Target, a SelT/SelW/SelH family protein from Anaerolineaceae: MINKLSIEYCVPCQFEKSATDLAAILQDQFGLPKDAITLIPSKKIGTFEVMVNDELIYSKQKSGRLPQPDEIINLILLQKKDRGNG

Starting binder, a 125-residue nanobody (VHH): QVQLVESGGGVVQPGRSLRLSCAASGSISSFDIIGWYRQAPGKQRELVASILTSDGDTNYADSVKGRFTISRDNSKNTMYLQMNSLKPEDTAVYYCYAFKVYYEDGIPYGPSKYWGQGTQVTVSS

In silico complex, binder last:
């Protein structure tokens, strides 16, 4: 279950559209209310970080690119199953 | 490298059934998630059904729950989508899909994804 989701994105990099598009896709795919997703504008250059239920599931800093929506969907599905610890 | 090939699409009347197949050139159990997406004209690609390969747990889009069933046969490296009670809104190109994620220090990075070429499903009288 997704209780909270946040997308931290670099404003100077013009990543706002990527963040809002991703949020809309996730809201539609998982039936999320608007207040379940928090968009966090950041001045940190290059940042695009997705957190779900206080766990970082995608880091552009780590992966080196913006995520595709299907990647975030699948990472959420893997997290919902609680693969790390049960 | 890894190839996914869909089959089983076609034109059917509302209320009928179709079964899609997806054959993989490699072991489907080596991925973390396998599944099906679809894309209707003018719409973005959406997840239809998925299997977590480690334990076989499934997930379905709300619009197909109770009507579609995803399954797999690991010995044939094939996954299936049984589509019952088809509706005109199910009309789309259906893509099979495989996803592998890597972790470093517990953080996902560098995921690999593979798509099939797509098979058309048209539900129309």
């Amino acid at each position: 279950m997704i209780n909270k989701l946040s997308i931290e994105y670099c404003v100077p990099c013009q990543f706002e559209k990527s963040a809002t598009d991703l949020a809309a896709i996730l809201q539609d795919q998982f039936g999320l209310p608007k207040d379940a997703i928090t968009l966090i504008p950041s001045k940190k250059i290059g940042t695009f970080e997705v957190m779900v239920n206080d766990e970082l599931i995608y880091s552009k800093q780590k992966s080196g690119r913006l995520p595709q929506p299907d990647e975030i969907i699948n990472l959420i599905l893997l997290q919902k199953k609680d693969r790390g610890n049960g | 490298q890894v190839q996914l090939v869909e089959s089983g699409g076609g034109v059917v009347q509302p209320g009928r059934s179709l079964r899609l197949s997806c054959a993989a050139s490699g072991s489907i159990s080596s991925f973390d998630i396998i599944g099906w997406y679809r894309q209707a004209p003018g719409k973005q690609r959406e997840l239809v059904a998925s299997i977590l390969t480690s334990d076989g747990d499934t997930n379905y889009a709300d619009s197909v729950k109770g009507r579609f069933t995803i399954s797999r046969d690991n010995s044939k490296n094939t996954m299936y989508l049984q589509m019952n009670s088809l509706k005109p809104e199910d009309t789309a190109v259906y893509y099979c899909y495989a996803f592998k994620v890597y972790y470093e220090d517990g953080i996902p990075y560098g995921p690999s994804k593979y798509w099939g070429q797509g098979t058309q499903v048209t539900v129309s009288s």

The site centred on a target helix that presented acidic D70 and E71 at one end, then I73, N74, L75, L77 and L78, and K81 at the other. The nanobody's CDR1, CDR2 and framework lay against this helix, while CDR3 reached across it to target L56, I57 and K62. Residues are numbered sequentially along each chain, without an antibody numbering scheme. All structures and outcomes here were computed, and none was measured. Each mutant was compared with the baseline, meaning the best design up to that point.

## Mutant 1: I33L

I33L, in CDR1, was predicted to be neutral. Isoleucine had rested against target N74, L77 and L78. Leucine kept N74 and L77, while binder L52 picked up L78. Hydrophobic contact seemed merely to be redistributed, and the starting design remained the baseline.

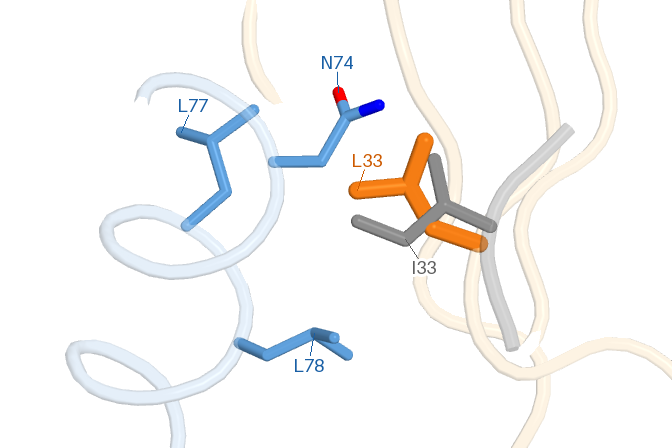
I33L beside target N74, L77 and L78, with the old side chain gray, the new one orange and target residues blue. Throughout, dashed lines are the polar contacts of just the one model drawn; the text counts only contacts that most of the models share.

## Mutant 2: I33L+P111A

With I33L+P111A, the modelled interface improved, and both edits entered the baseline. L33 behaved as before. In CDR3, P111 had leaned on target E71, which alanine only grazed. Binder Y37 gained a hydrogen bond to the target D70 backbone, while binder K113 kept only its salt bridge to D70. Since I33L alone had been neutral, P111A appeared to make the difference, at least alongside L33, perhaps by letting the loop settle differently.

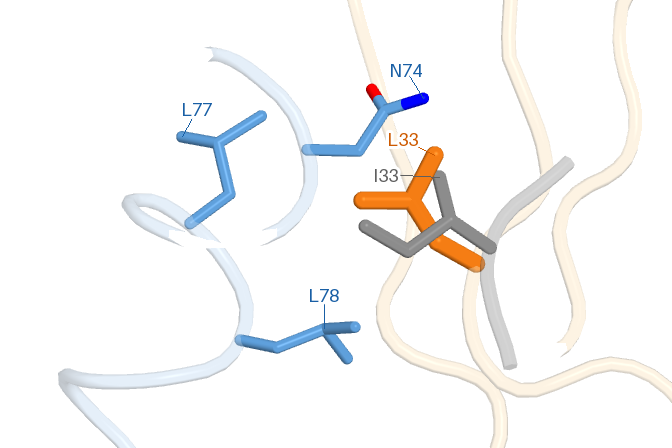
The I33L edit of this pair, with target N74, L77 and L78.

## Mutant 3: L33Y+F99S

L33Y+F99S was a far poorer predicted binder and was discarded. L33 had contacted target N74 and L77, and F99 in CDR3 had spanned target E71, N74, L75 and L78. The mutant could not be placed reliably on the target. Tyrosine may have crowded the helix, or serine may have left a cavity, but their effects could not be separated.

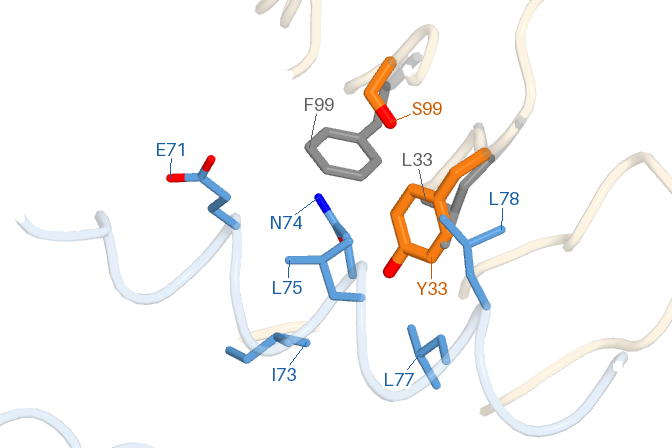
L33Y+F99S laid onto the baseline's pose, with target E71, I73, N74, L75, L77 and L78.

## Mutant 4: K113S

The CDR3 edit K113S was predicted to be deleterious and was not kept. Lysine's salt bridge to target D70 became a hydrogen bond from serine. Farther away, binder L47 lost contact with target L77, and binder D105 lost its salt bridge to target K62. The cost may have come from these wider shifts.

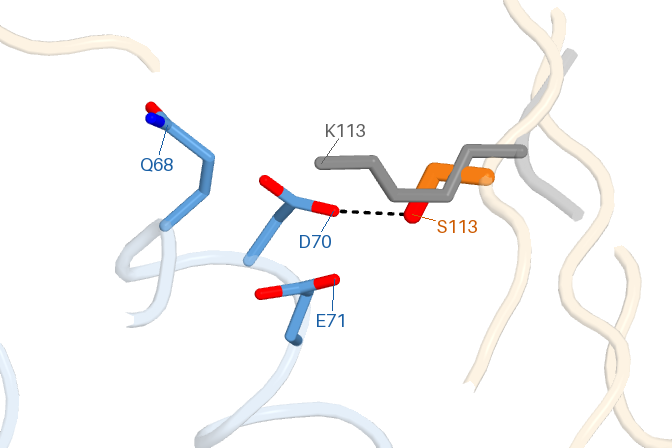
K113S with target Q68, D70 and E71.

## Mutant 5: S54F+N59D

S54F+N59D, both in CDR2, was expected to be a weaker binder, so the baseline stood. F54 lay against target K81, which serine had hardly reached. D59 kept asparagine's contact with target L77 and added a salt bridge to target K80. Binder D105, however, lost its pairing with target K62. These mixed changes did not clearly explain the result or implicate either edit alone.

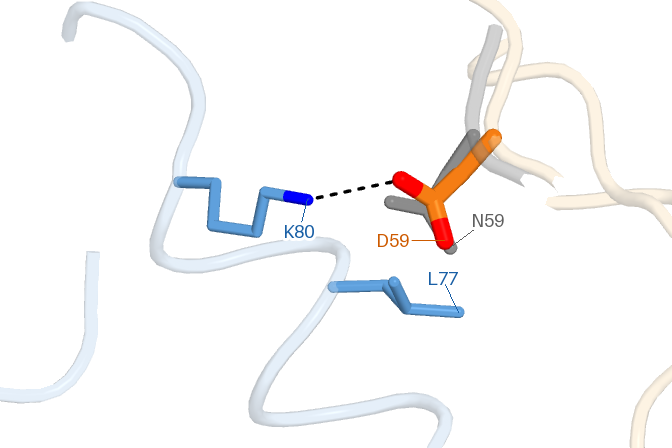
The N59D edit with target L77 and K80.

## Mutant 6: P108L

The modelled interface deteriorated with P108L in CDR3, and proline stayed. P108 had nestled against target I57 and L75, whereas leucine met Y58 and L75. Binder V101 lost target L75, binder Y37 lost its hydrogen bond to the target D70 backbone, and binder D57 lost its salt bridge to target K80. A new contact between binder K113 and target E71 evidently did not compensate. Proline's compact, rigid ring probably helped seat the loop.

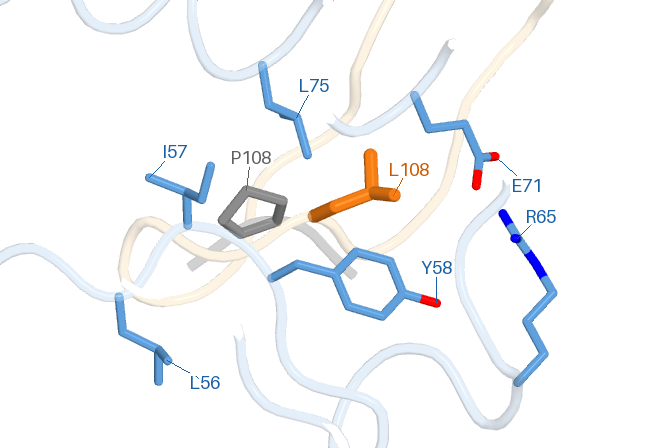
P108L with target L56, I57, Y58, R65, E71 and L75.

## Mutant 7: D32V

D32V, in CDR1, was predicted to be strongly deleterious and was dropped. Aspartate had touched target L78, so a hydrophobic replacement might have seemed suitable, yet no dependable bound arrangement emerged. The aspartate may have supported the shape of CDR1, although its contact with the target did not reveal such a role.

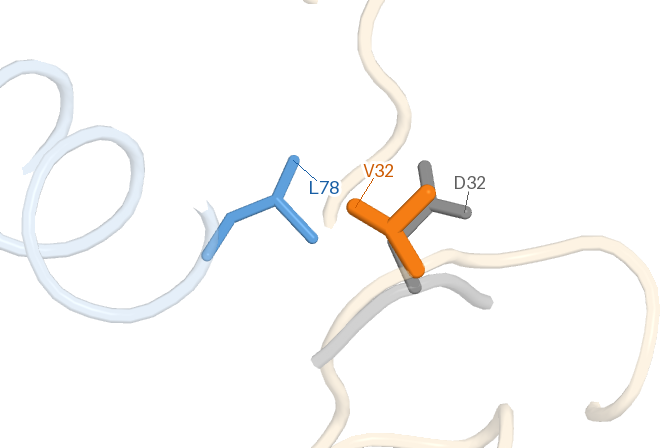
D32V with target L78.

## Mutant 8: L52F

L52F, in CDR2, gave a better predicted binder and became the baseline. Leucine had contacted target L78 and K80, while phenylalanine covered L77, L78 and K81. Binder D57 switched its salt bridge from target K80 to K81, and binder N59 released target L77. The broad ring probably made a better match to the surface formed by the leucines and the aliphatic part of K81.

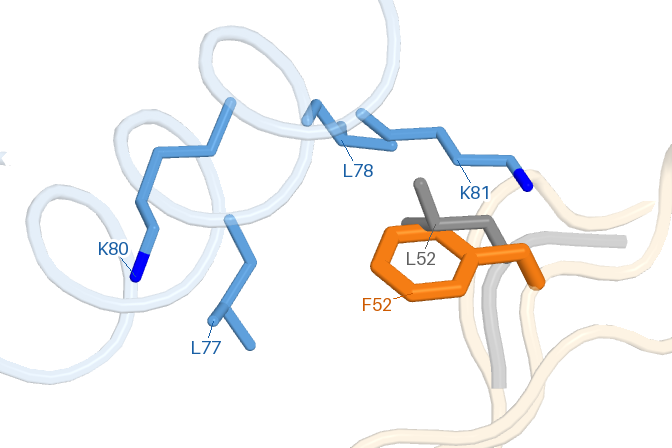
L52F with target L77, L78, K80 and K81.

## Mutant 9: D32N

D32N was expected to be a weaker binder, and aspartate was retained. Both side chains lay against target L78, so the contacts offered no explanation. Asparagine is similar in shape but uncharged. Taken with D32V, this suggested that the carboxylate itself mattered.

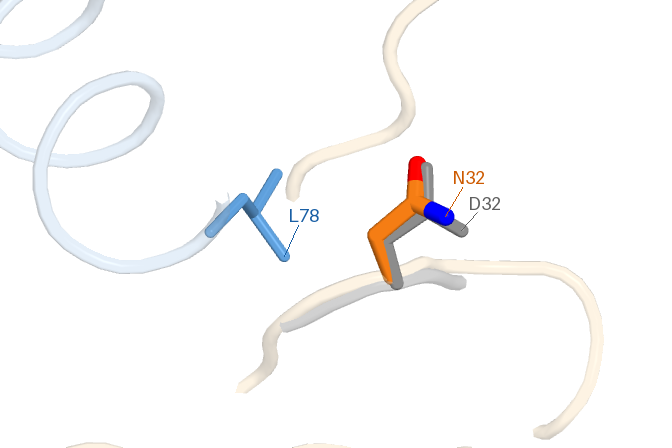
D32N with target L78.

## Mutant 10: K113V

K113V was predicted to be beneficial and was carried forward. Lysine had formed a salt bridge with target D70 and touched E71, whereas valine scarcely reached D70. Elsewhere, binder Y37 gained contact with target I73, and binder V101 with target L78. Serine had also removed the charge, in an earlier baseline, with the opposite result. Valine's branched, nonpolar shape may therefore have helped the surrounding residues fit against the helix.

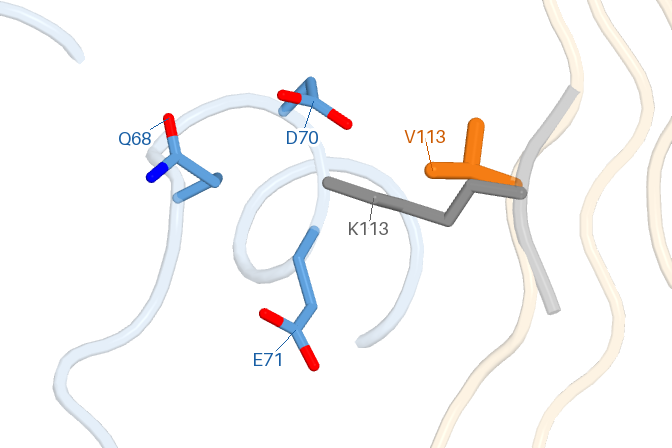
K113V with target Q68, D70 and E71.

## Mutant 11: F99L

With F99L, the modelled interface deteriorated sharply, and the edit was rejected. Phenylalanine had covered target E71, N74, L75 and L78, but the leucine mutant had no trustworthy placement. Hydrophobicity alone was apparently insufficient here, and the ring's size and flat face were probably needed.

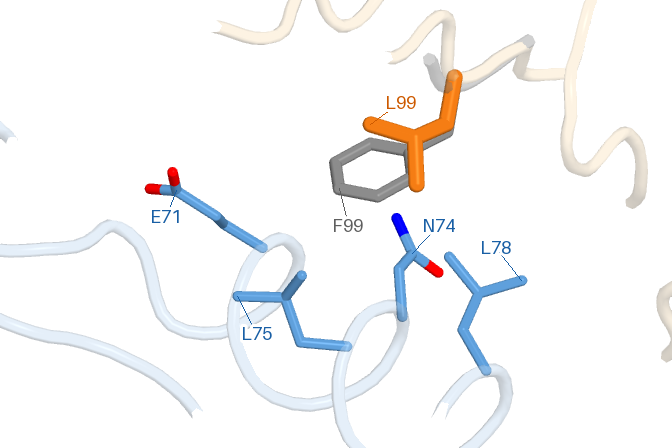
F99L laid onto the baseline's pose, with target E71, N74, L75 and L78.

## Mutant 12: S50D+F99V

S50D+F99V was expected to be a much weaker binder and was set aside. S50 in CDR2 had only brushed target L77, while F99 had lain across the helix. The mutant's position on the target was uncertain. Losing the ring was a plausible cause, given F99L, though placing a charge near a leucine may have added to the cost.

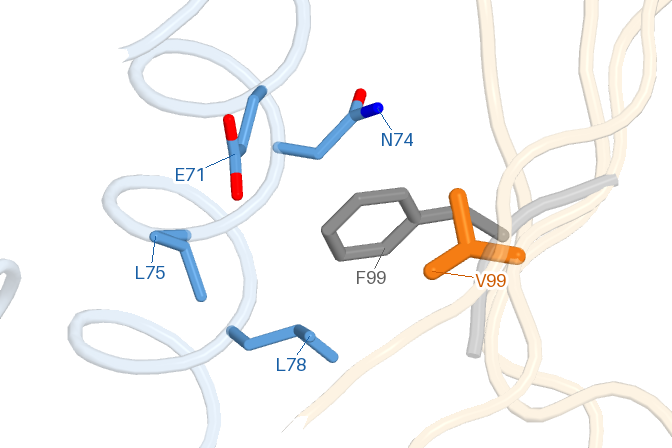
The F99V edit laid onto the baseline's pose, with target E71, N74, L75 and L78.

## Mutant 13: E104D

E104D, in CDR3, was predicted to be neutral and was not adopted. In this baseline, glutamate made only marginal contact with target K62, and the shorter aspartate formed a salt bridge with it. Such a pairing may bring little net gain when water competes for both charges.

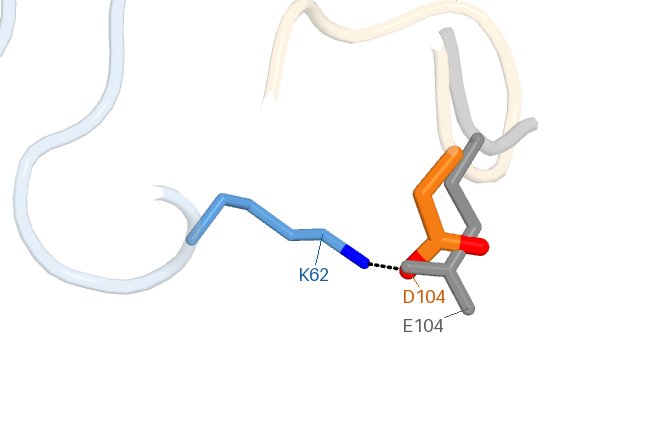
E104D with target K62.

## Mutant 14: F52Y

F52Y was about as good a predicted binder as the baseline, which kept phenylalanine. Tyrosine preserved the contacts with target L77, L78 and K81 and added a hydrogen bond to the L77 backbone. Binder N59 also regained L77. The shared aromatic ring seemed to supply the benefit, with little extra from the hydroxyl.

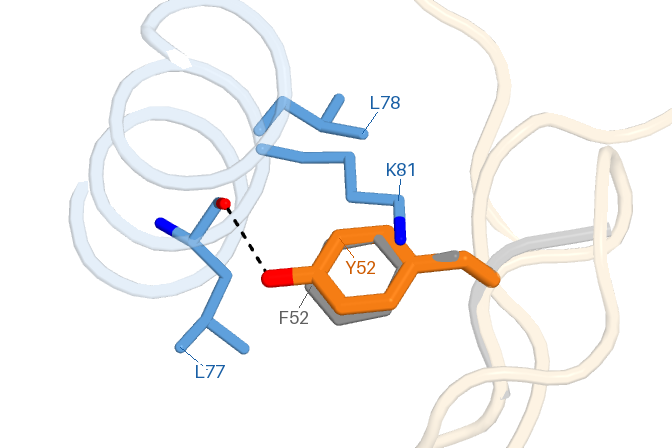
F52Y with target L77, L78 and K81.

## Mutant 15: F52L

The reversion F52L produced a poorer predicted binder, so F52 remained. Leucine touched target K80 in place of L77, L78 and K81, and binder D55 and D57 lost their salt bridges to K81, although binder N59 recovered L77. This supported the idea that an aromatic ring both covered the leucines and helped align K81 with the acidic CDR2 residues.

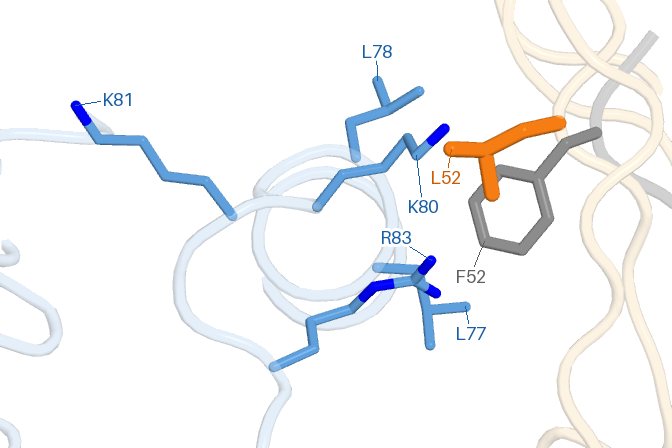
F52L with target L77, L78, K80, K81 and R83.

## Mutant 16: V101K

V101K, in CDR3, was predicted to be highly deleterious and was discarded. Lysine retained valine's contacts with target L75 and L78 and reached target D82 to form a salt bridge, while binder Y37 lost target I73. Fitting a long, charged side chain against the leucines probably cost more than the new pairing returned.

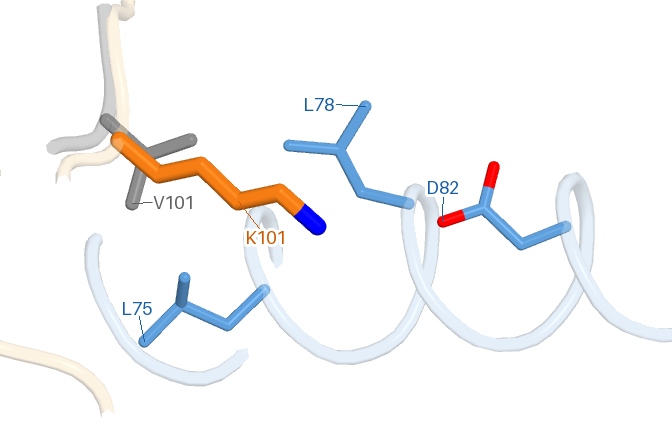
V101K with target L75, L78 and D82.

## Mutant 17: L33I+P108V

The modelled interface deteriorated greatly with L33I+P108V, and neither edit was kept. Isoleucine contacted target N74, L77 and L78, as leucine did in this baseline. Valine, however, only skimmed target I57, K62 and L75, where proline had sat against I57 and L75. Binder Y37 and L47 lost their respective contacts with target I73 and L77, while binder A111 and V113 gained contacts with target R65 and E71. Earlier results made P108V the likelier cause, but it was not tested alone.

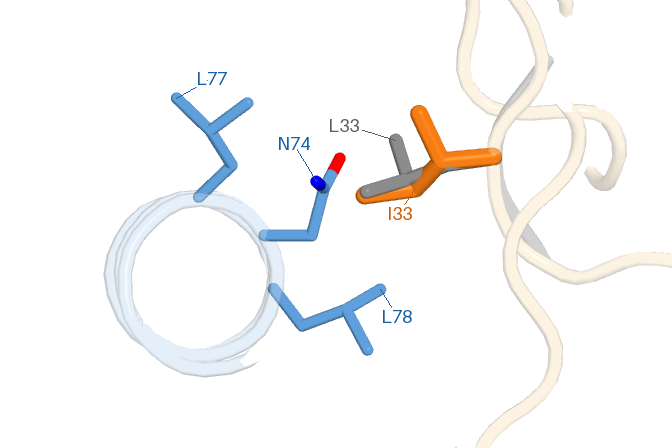
The L33I edit with target N74, L77 and L78.

## The resulting design

The best design carried I33L+L52F+P111A+K113V and was expected to be a far stronger binder than the start, with a confidently modelled interface.

Its sequence: QVQLVESGGGVVQPGRSLRLSCAASGSISSFDLIGWYRQAPGKQRELVASIFTSDGDTNYADSVKGRFTISRDNSKNTMYLQMNSLKPEDTAVYYCYAFKVYYEDGIPYGASVYWGQGTQVTVSS

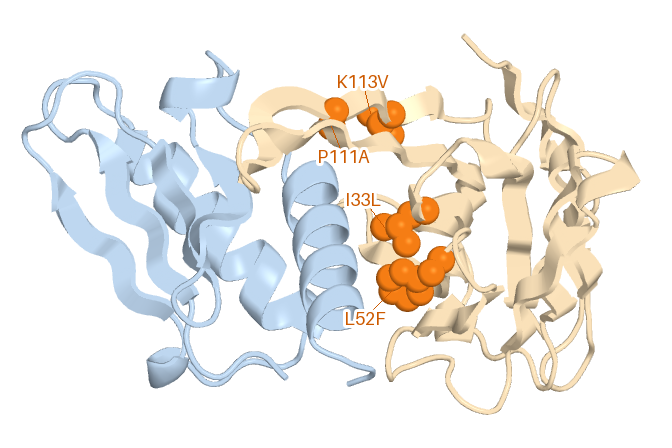
The final complex, with the target pale blue, the binder pale orange and the side chains changed by I33L+L52F+P111A+K113V as orange spheres.

## What the predictions favored

The predictions favored close hydrophobic coverage of target L75, L77 and L78. On the binder, this meant phenylalanine at 99, phenylalanine or tyrosine at 52, leucine or isoleucine at 33, compact valine at 101 and proline at 108. Alanine at 111 and valine at 113 were preferred despite making little direct contact, and aspartate at 32 outperformed both uncharged replacements.

Polar contacts framed this core. Binder Y37 and Y97 formed hydrogen bonds to target N74, and binder D55 and D57 paired with target K81, although none of these positions was edited.

The changes to avoid were removing the ring at 99 or 52, replacing P108, neutralizing D32, and placing lysine at 101 or serine at 113. An added salt bridge or hydrogen bond was no assurance of stronger predicted binding, which appeared to depend more on how well the nanobody fitted the helix's hydrophobic face.